Redesigning a minibinder for a bacterial peptidyl-prolyl cis-trans isomerase

Target sequence: MVSFSCQFIGTLMYRNYRFFVFLSLLFFQNLALADQTDTPLTGKEYLKQNAEREGVIVTRSGLQYEILQSGDGATPRRRDRVVAHYRGTFIDGKEFDSSFKRNKPLEFRTDQVIKGWGEALMLMKEGDKWRLHIPYKLGYGKDGYGPIPPKSVLIFEVELLEVKR

Starting binder sequence: MTENDKVFEEIMGMLDRIREENAGKLTDEDKEFLDDMEADRKRRYADAKKDGTPMPSSLLLNEKQILKLFAERRAAAQQ

A model of the two together, with the target as the first chain:
Amino acid sequence: MVSFSCQFIGTLMYRNYRFFVFLSLLFFQNLALADQTDTPLTGKEYLKQNAEREGVIVTRSGLQYEILQSGDGATPRRRDRVVAHYRGTFIDGKEFDSSFKRNKPLEFRTDQVIKGWGEALMLMKEGDKWRLHIPYKLGYGKDGYGPIPPKSVLIFEVELLEVKR
Amino acid sequence: MTENDKVFEEIMGMLDRIREENAGKLTDEDKEFLDDMEADRKRRYADAKKDGTPMPSSLLLNEKQILKLFAERRAAAQQ
């Protein structure tokens, strides 16, 4: 355990402590901008950085995805019902929903979900596991919905278990 | 009233508003969409109540998105 006594800023990683820094931190890390890098990314900045990561595919709509596991089954068509497991987080890592916590996958129609999911599902195959990075225009937009704040980027791990026709 | 009850009532209220405020404008496809969504949410609510688990609330289109989808479908059908 490395204790850098940074009681700081309520974010993902308490590394907001550059000032400490001073000392042993200066030995092992640059004091420089460490304590000034804990400003949270905007959704736009997140997506820009994420698009540059190896393995991330950006579609024409701006949807970004990564293939974590490839299946060989059917691809959903518009209005098909599907069964999927998923876990949703915001860009700061906070989870807002998970089918795993219910130990029960969700069944739904591909045309009754947010645009980013609908687009992704019609590109996936049964057996696929993808990570989606959904711009807010493909999610809940500038208004948000329920626990989802305005202009939220939504990150989902999606496992497509079954395509029903 | 539980959190699941509040979520369910909000969803049912939304569907009722769409039907009431757009009566006469809804196609058979729109009505089928709403009926299917309602049946699905009732099933999930029953399951959540039985299991004591949170209702799924993400993924669902909101009222504005549903109405926009219906409008887009009508425009496409006129082409």

The site on the isomerase centered on a hydrophobic pocket lined by Y86, F108, V113, W117 and F156, with basic R79, R81, K104 and R109 to one side. The 79-residue binder laid its second helix along that basic patch, ran a loop through the pocket, and touched the rim with its third helix. All structures and binding outcomes here came from computation, not from laboratory measurement.

Each variant was compared with the parent sequence, the best design up to that point. Changes always refer to the binder.

Variant 1. L59P/N62P left predicted binding about the same. Proline at loop position 59 kept the backbone hydrogen bonds to target I114 and Y140 but no longer reached Y86 or F156. P62 leaned on target Y140 as well as Y145, so gains and losses may have balanced. The parent stayed.

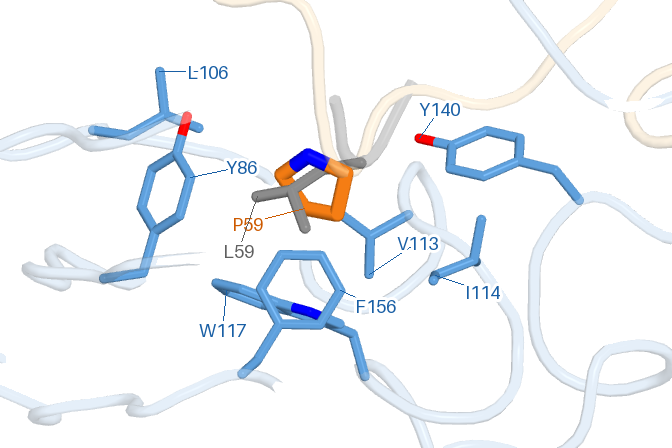
L59P among target Y86, W117 and F156, with the old side chain in gray, the new one in orange and target residues in blue. In every panel, a dashed line is a polar contact in that particular model; some don't hold up in repeat predictions, and the text doesn't count them.

Variant 2. F33L/P54Q/K68I was computed to be strongly unfavorable, and no reliable bound structure emerged. In the parent, F33 of the second helix rested against target D111 and Q112, loop residue P54 grazed R102, and K68 of the third helix sat near the similarly charged K115. Losing the aromatic ring or the proline's rigidity could have mattered, but neither was tested alone.

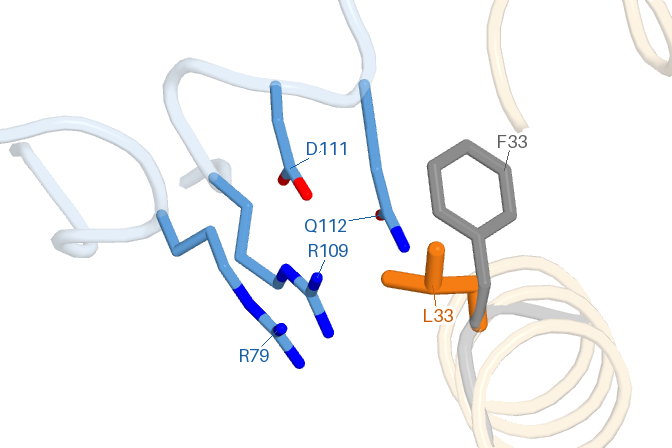
F33L near target D111 and Q112, with the variant overlaid on the parent's pose.

Variant 3. With D36W/L60V/K64Y, predicted binding was far weaker, and the binder could not be placed with confidence. D36 had formed salt bridges with target R81 and R109, K64 had paired with D143, and the L60 backbone had bonded to Y140. Replacing complementary charges with bulky aromatics was a plausible cause.

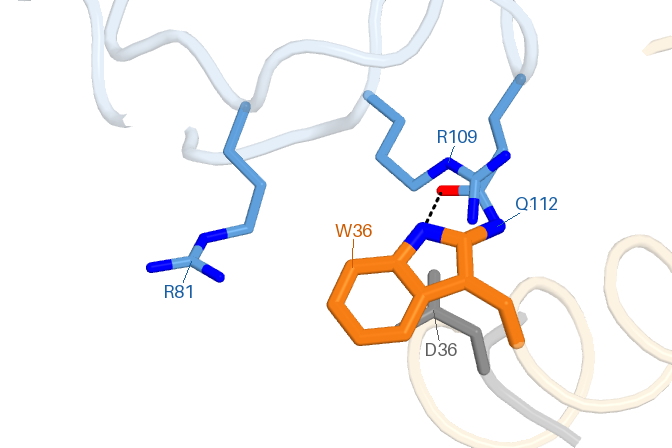
D36W beside target R81, R109 and Q112.

Variant 4. S58A/L59F was predicted to bind more tightly and became the parent. F59 kept leucine's pocket contacts and added target L106, F108 and I114, suggesting that the ring filled this aromatic hollow more completely. A58 gave up serine's side-chain hydrogen bond to target D97, while its backbone bonded to both D97 and Y140.

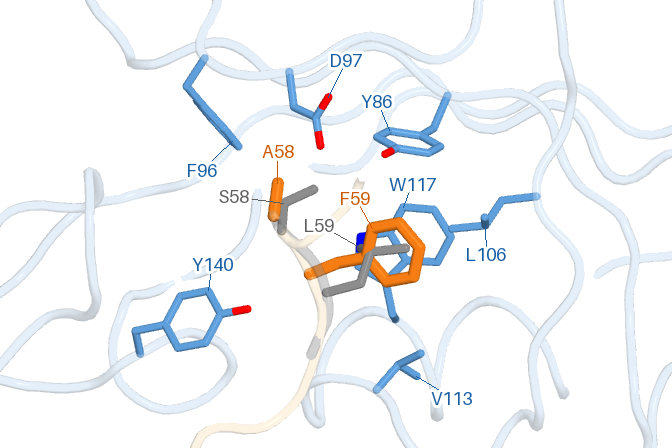
L59F and S58A with target Y86, F96, D97 and W117.

Variant 5. A58S/F59S/L60M proved strongly unfavorable in the calculation. Of the side-chain contacts F59 had made in the target pocket, small, polar S59 retained only W117, and its backbone bond to Y140 disappeared. M60 bonded to Y140 as leucine had. The emptied pocket was the likeliest explanation, since the starting design had already accommodated S58.

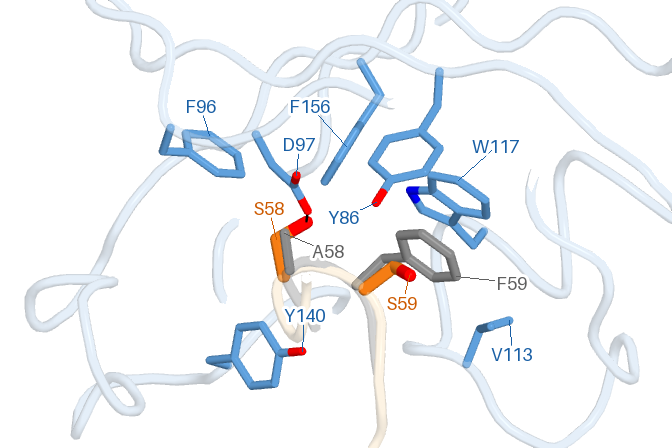
F59S and A58S with target Y86, D97, W117 and F156.

Variant 6. E29R/A58G/F59W was predicted to bind much more weakly, with no trustworthy complex to inspect. E29, on the second helix, had paired with target R79, which an arginine would tend to repel. Tryptophan may also have overfilled the pocket, and glycine may have loosened the loop. These effects could not be separated.

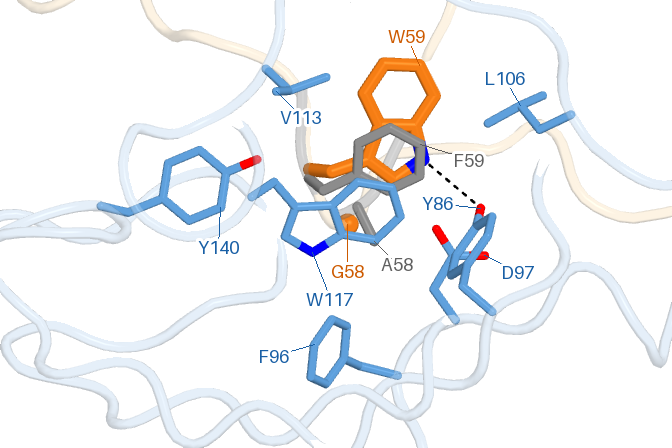
F59W and A58G with target Y86, F96, W117 and Y140.

Variant 7. E20K/K50A/S57G was computed to be favorable, and all three changes were carried forward. Helix positions 20 and 50 had no lasting contact with the target before or after. In the loop, S57 had only brushed target D97 and Y140, whereas the G57 backbone hydrogen bonded to Y86 and D97. Glycine's flexibility may have let the loop settle closer, though its contribution was not isolated.

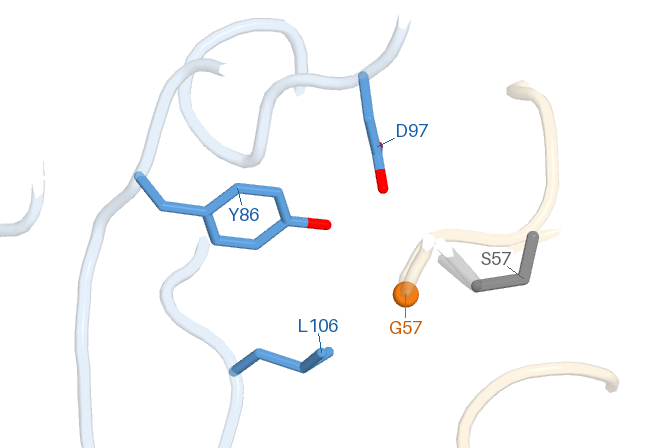
S57G next to target Y86, D97 and L106.

Variant 8. Predicted binding weakened with E29Q/R44K/F59L. Q29 lost the salt bridge to target R79, and K44 kept arginine's contacts but lay near positively charged R81. L59 no longer touched target L106 or bonded to Y140, and the neighboring G57 and L61 lost backbone bonds to Y86 and Q112. New salt bridges from binder E32 and D36 evidently did not compensate.

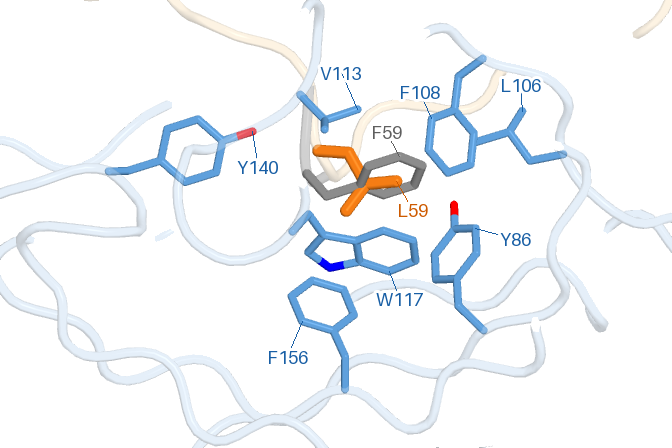
F59L among target Y86, L106, F108 and W117.

Variant 9. E29Q alone made no appreciable difference to predicted binding, and the parent was retained. Glutamine still lay against target R79 without forming a salt bridge. That charge pair therefore seemed dispensable, and its loss was unlikely to account for variant 8.

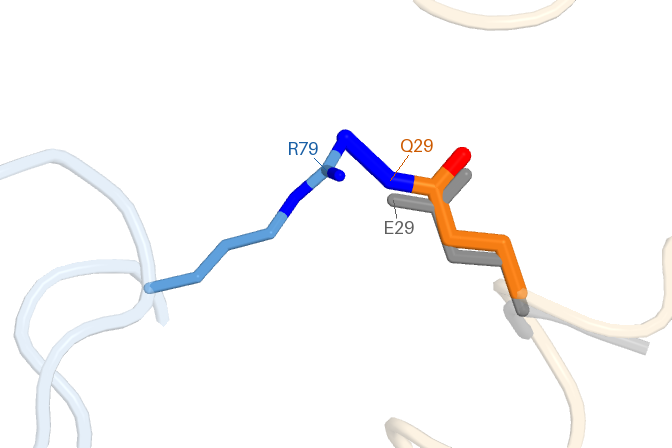
E29Q beside target R79.

Variant 10. On its own, F59L was computed to be unfavorable. Leucine still met target F108, V113, W117 and F156, but lost Y86, L106 and the backbone bonds to I114 and Y140. The bonds from binder G57 to Y86 and D97 went too. This isolated the value of phenylalanine over leucine and suggested that, in this parent, the ring helped seat the surrounding loop.

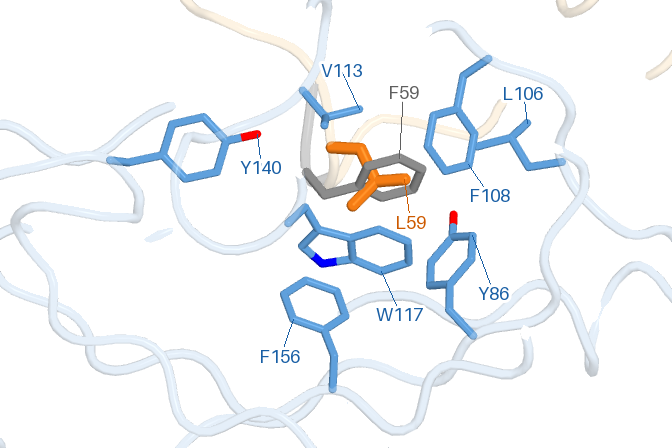
F59L with target Y86, L106, Y140 and F156.

Variant 11. R44Y was predicted to tighten binding and joined the parent sequence. Like arginine, this second-helix tyrosine touched target L106 and hydrogen bonded to the E107 backbone. Binder R43 gained a bond to that same backbone, while F59 lost its side-chain contact with I114. A neutral ring may have suited a hydrophobic spot within a basic surface better than a positive charge did.

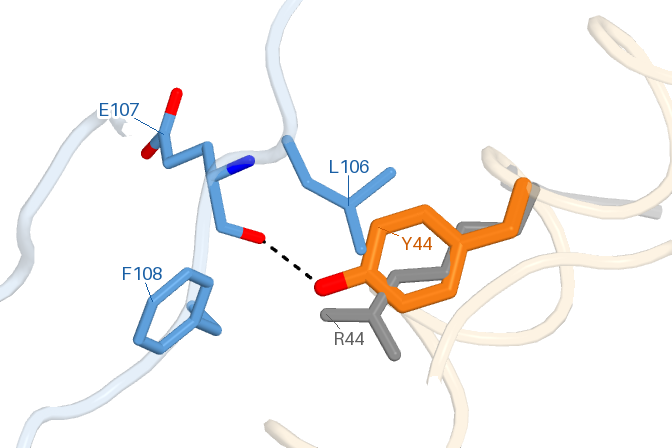
R44Y beside target L106, E107 and F108.

Variant 12. The computed effect of A58V was roughly neutral. Valine preserved alanine's contacts with target F96 and D97 and extended to P147 and I148. There was apparently room for a larger side chain here, but the extra contact brought no clear gain, and A58 stayed.

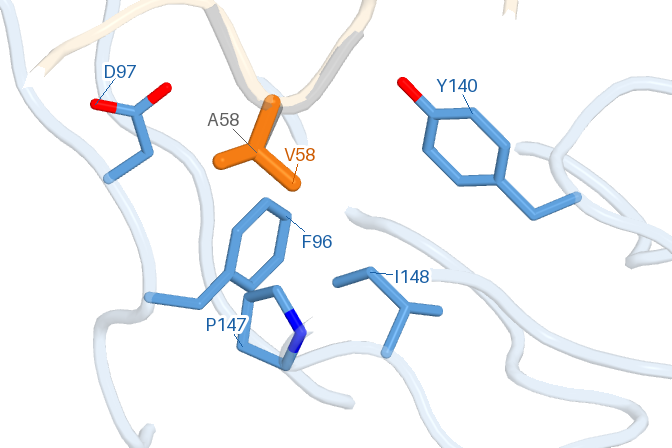
A58V among target F96, D97, P147 and I148.

Variant 13. F33L/D40Q/L61F was predicted to bind far more weakly. L33 lost its contact with target D111 and its backbone bond to Q112, and Q40 traded the R81 salt bridge for a hydrogen bond to Q112. Binder D36 switched from R109 to R81, while F61 added contact with I114 in the loop region. The disturbed second helix was a plausible culprit, especially as F33L also appeared in variant 2, but no single change could be blamed.

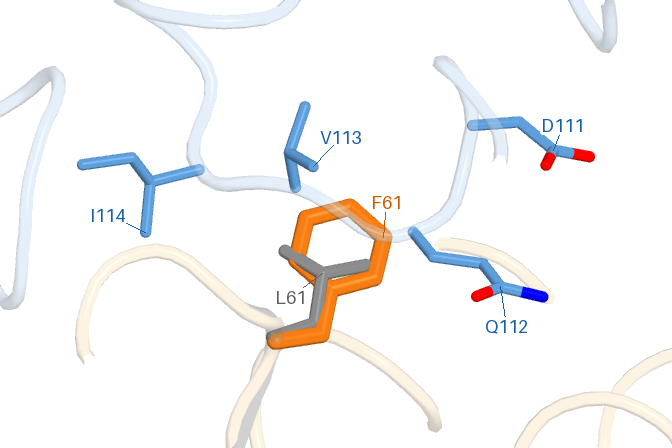
L61F next to target Q112, V113 and I114.

Variant 14. For D47Y/P56A, the prediction was unfavorable. Y47, on the second helix, touched target K104 and L106 but could not keep aspartate's salt bridge to K104. A56 stayed against L106 and lost R102. Either the missing charge pair or a floppier loop without proline could have been responsible.

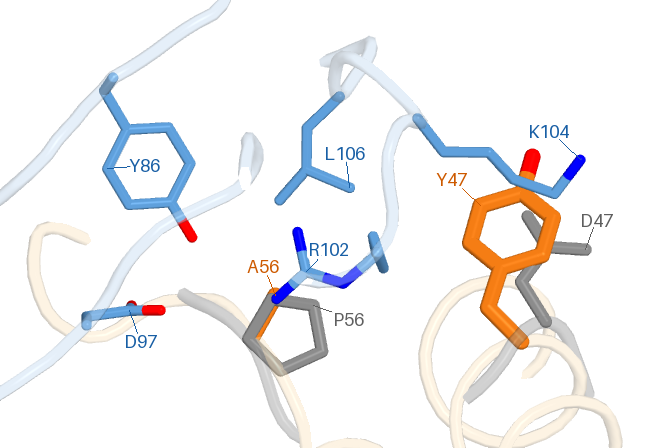
P56A and D47Y with target R102, K104 and L106.

Variant 15. D51W was predicted to bind about as tightly as the parent and was not adopted. Aspartate, late in the second helix, had hardly reached target R102, whereas tryptophan lay against it. Aromatic rings often pair well with arginine, but this peripheral contact seemed to add little.

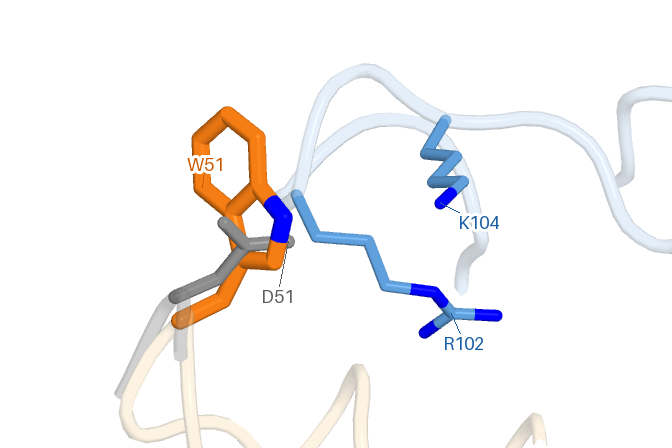
D51W near target R102 and K104.

Variant 16. A58E/F59I/L69A lowered the predicted affinity. I59 reached the same pocket residues as phenylalanine, and A69 lost only a marginal contact with target D111. E58, however, brought a negative charge up to target D97, and binder G57 and L61 lost their backbone bonds to the target. Repulsion or the branched shape of isoleucine may have shifted the loop.

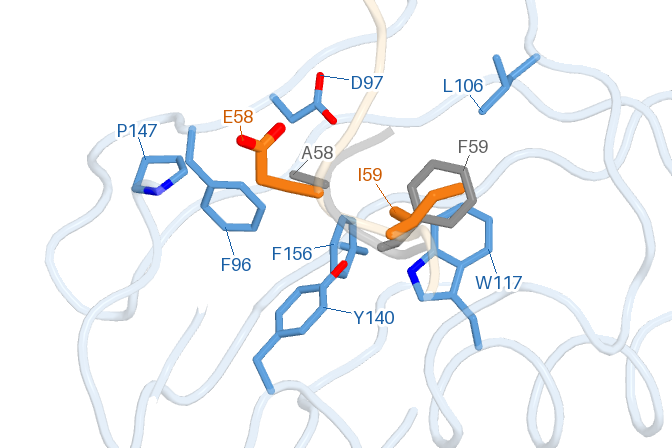
F59I and A58E with target F96, D97, W117 and F156.

Variant 17. R73W left computed binding essentially unchanged, so the parent stood. This third-helix arginine had formed a salt bridge with target D111 while sitting near R79 and R109. Tryptophan removed both the attraction and the repulsion and rested against R79, which may have amounted to an even trade.

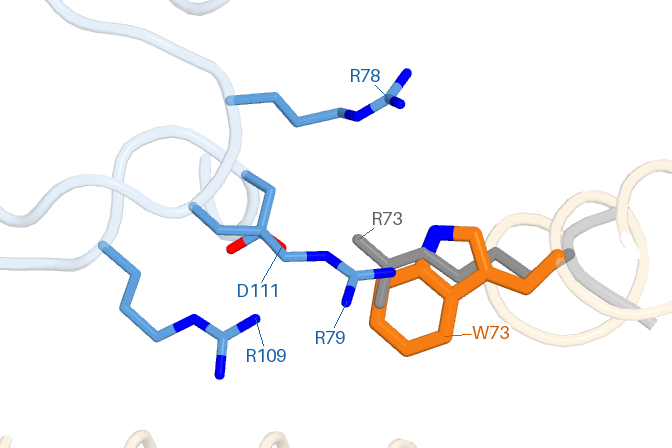
R73W among target R78, R79, R109 and D111.

The best design overall was variant 11, carrying E20K/R44Y/K50A/S57G/S58A/L59F. It was predicted to bind far more tightly than the starting design, with a confidently modelled interface.

Final binder sequence: MTENDKVFEEIMGMLDRIRKENAGKLTDEDKEFLDDMEADRKRYYADAKADGTPMPGAFLLNEKQILKLFAERRAAAQQ

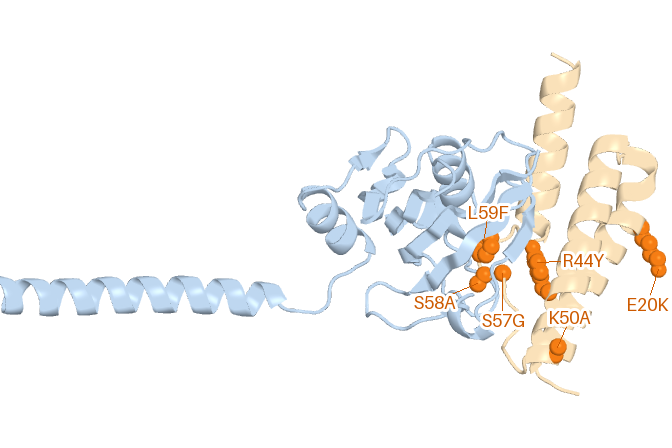
The final complex, with the target in pale blue, the binder in pale orange and side chains that differ from the start as orange spheres.

At the core of this interface, the predictions favored phenylalanine at binder position 59, in the target pocket formed by Y86, L106, F108, V113, W117 and F156. It outperformed leucine directly, and variants carrying serine, isoleucine or tryptophan there also fell behind, although each had other changes. Around it, they favored a loop able to hydrogen bond through its backbone to target Y86, D97, Q112, I114 and Y140, with glycine at 57 and a small, uncharged residue such as alanine or valine at 58.

On the second helix, the predictions favored tyrosine over arginine at 44, against target L106. Grouped changes tentatively supported keeping acidic D36, D40 and D47 opposite target R109, R81 and K104, along with aromatic F33 and rigid P56. They argued against emptying the pocket, stripping those acidic residues or placing a negative charge beside target D97. Extra bulk at binder positions 51, 58 and 73 added contacts without a clear predicted benefit.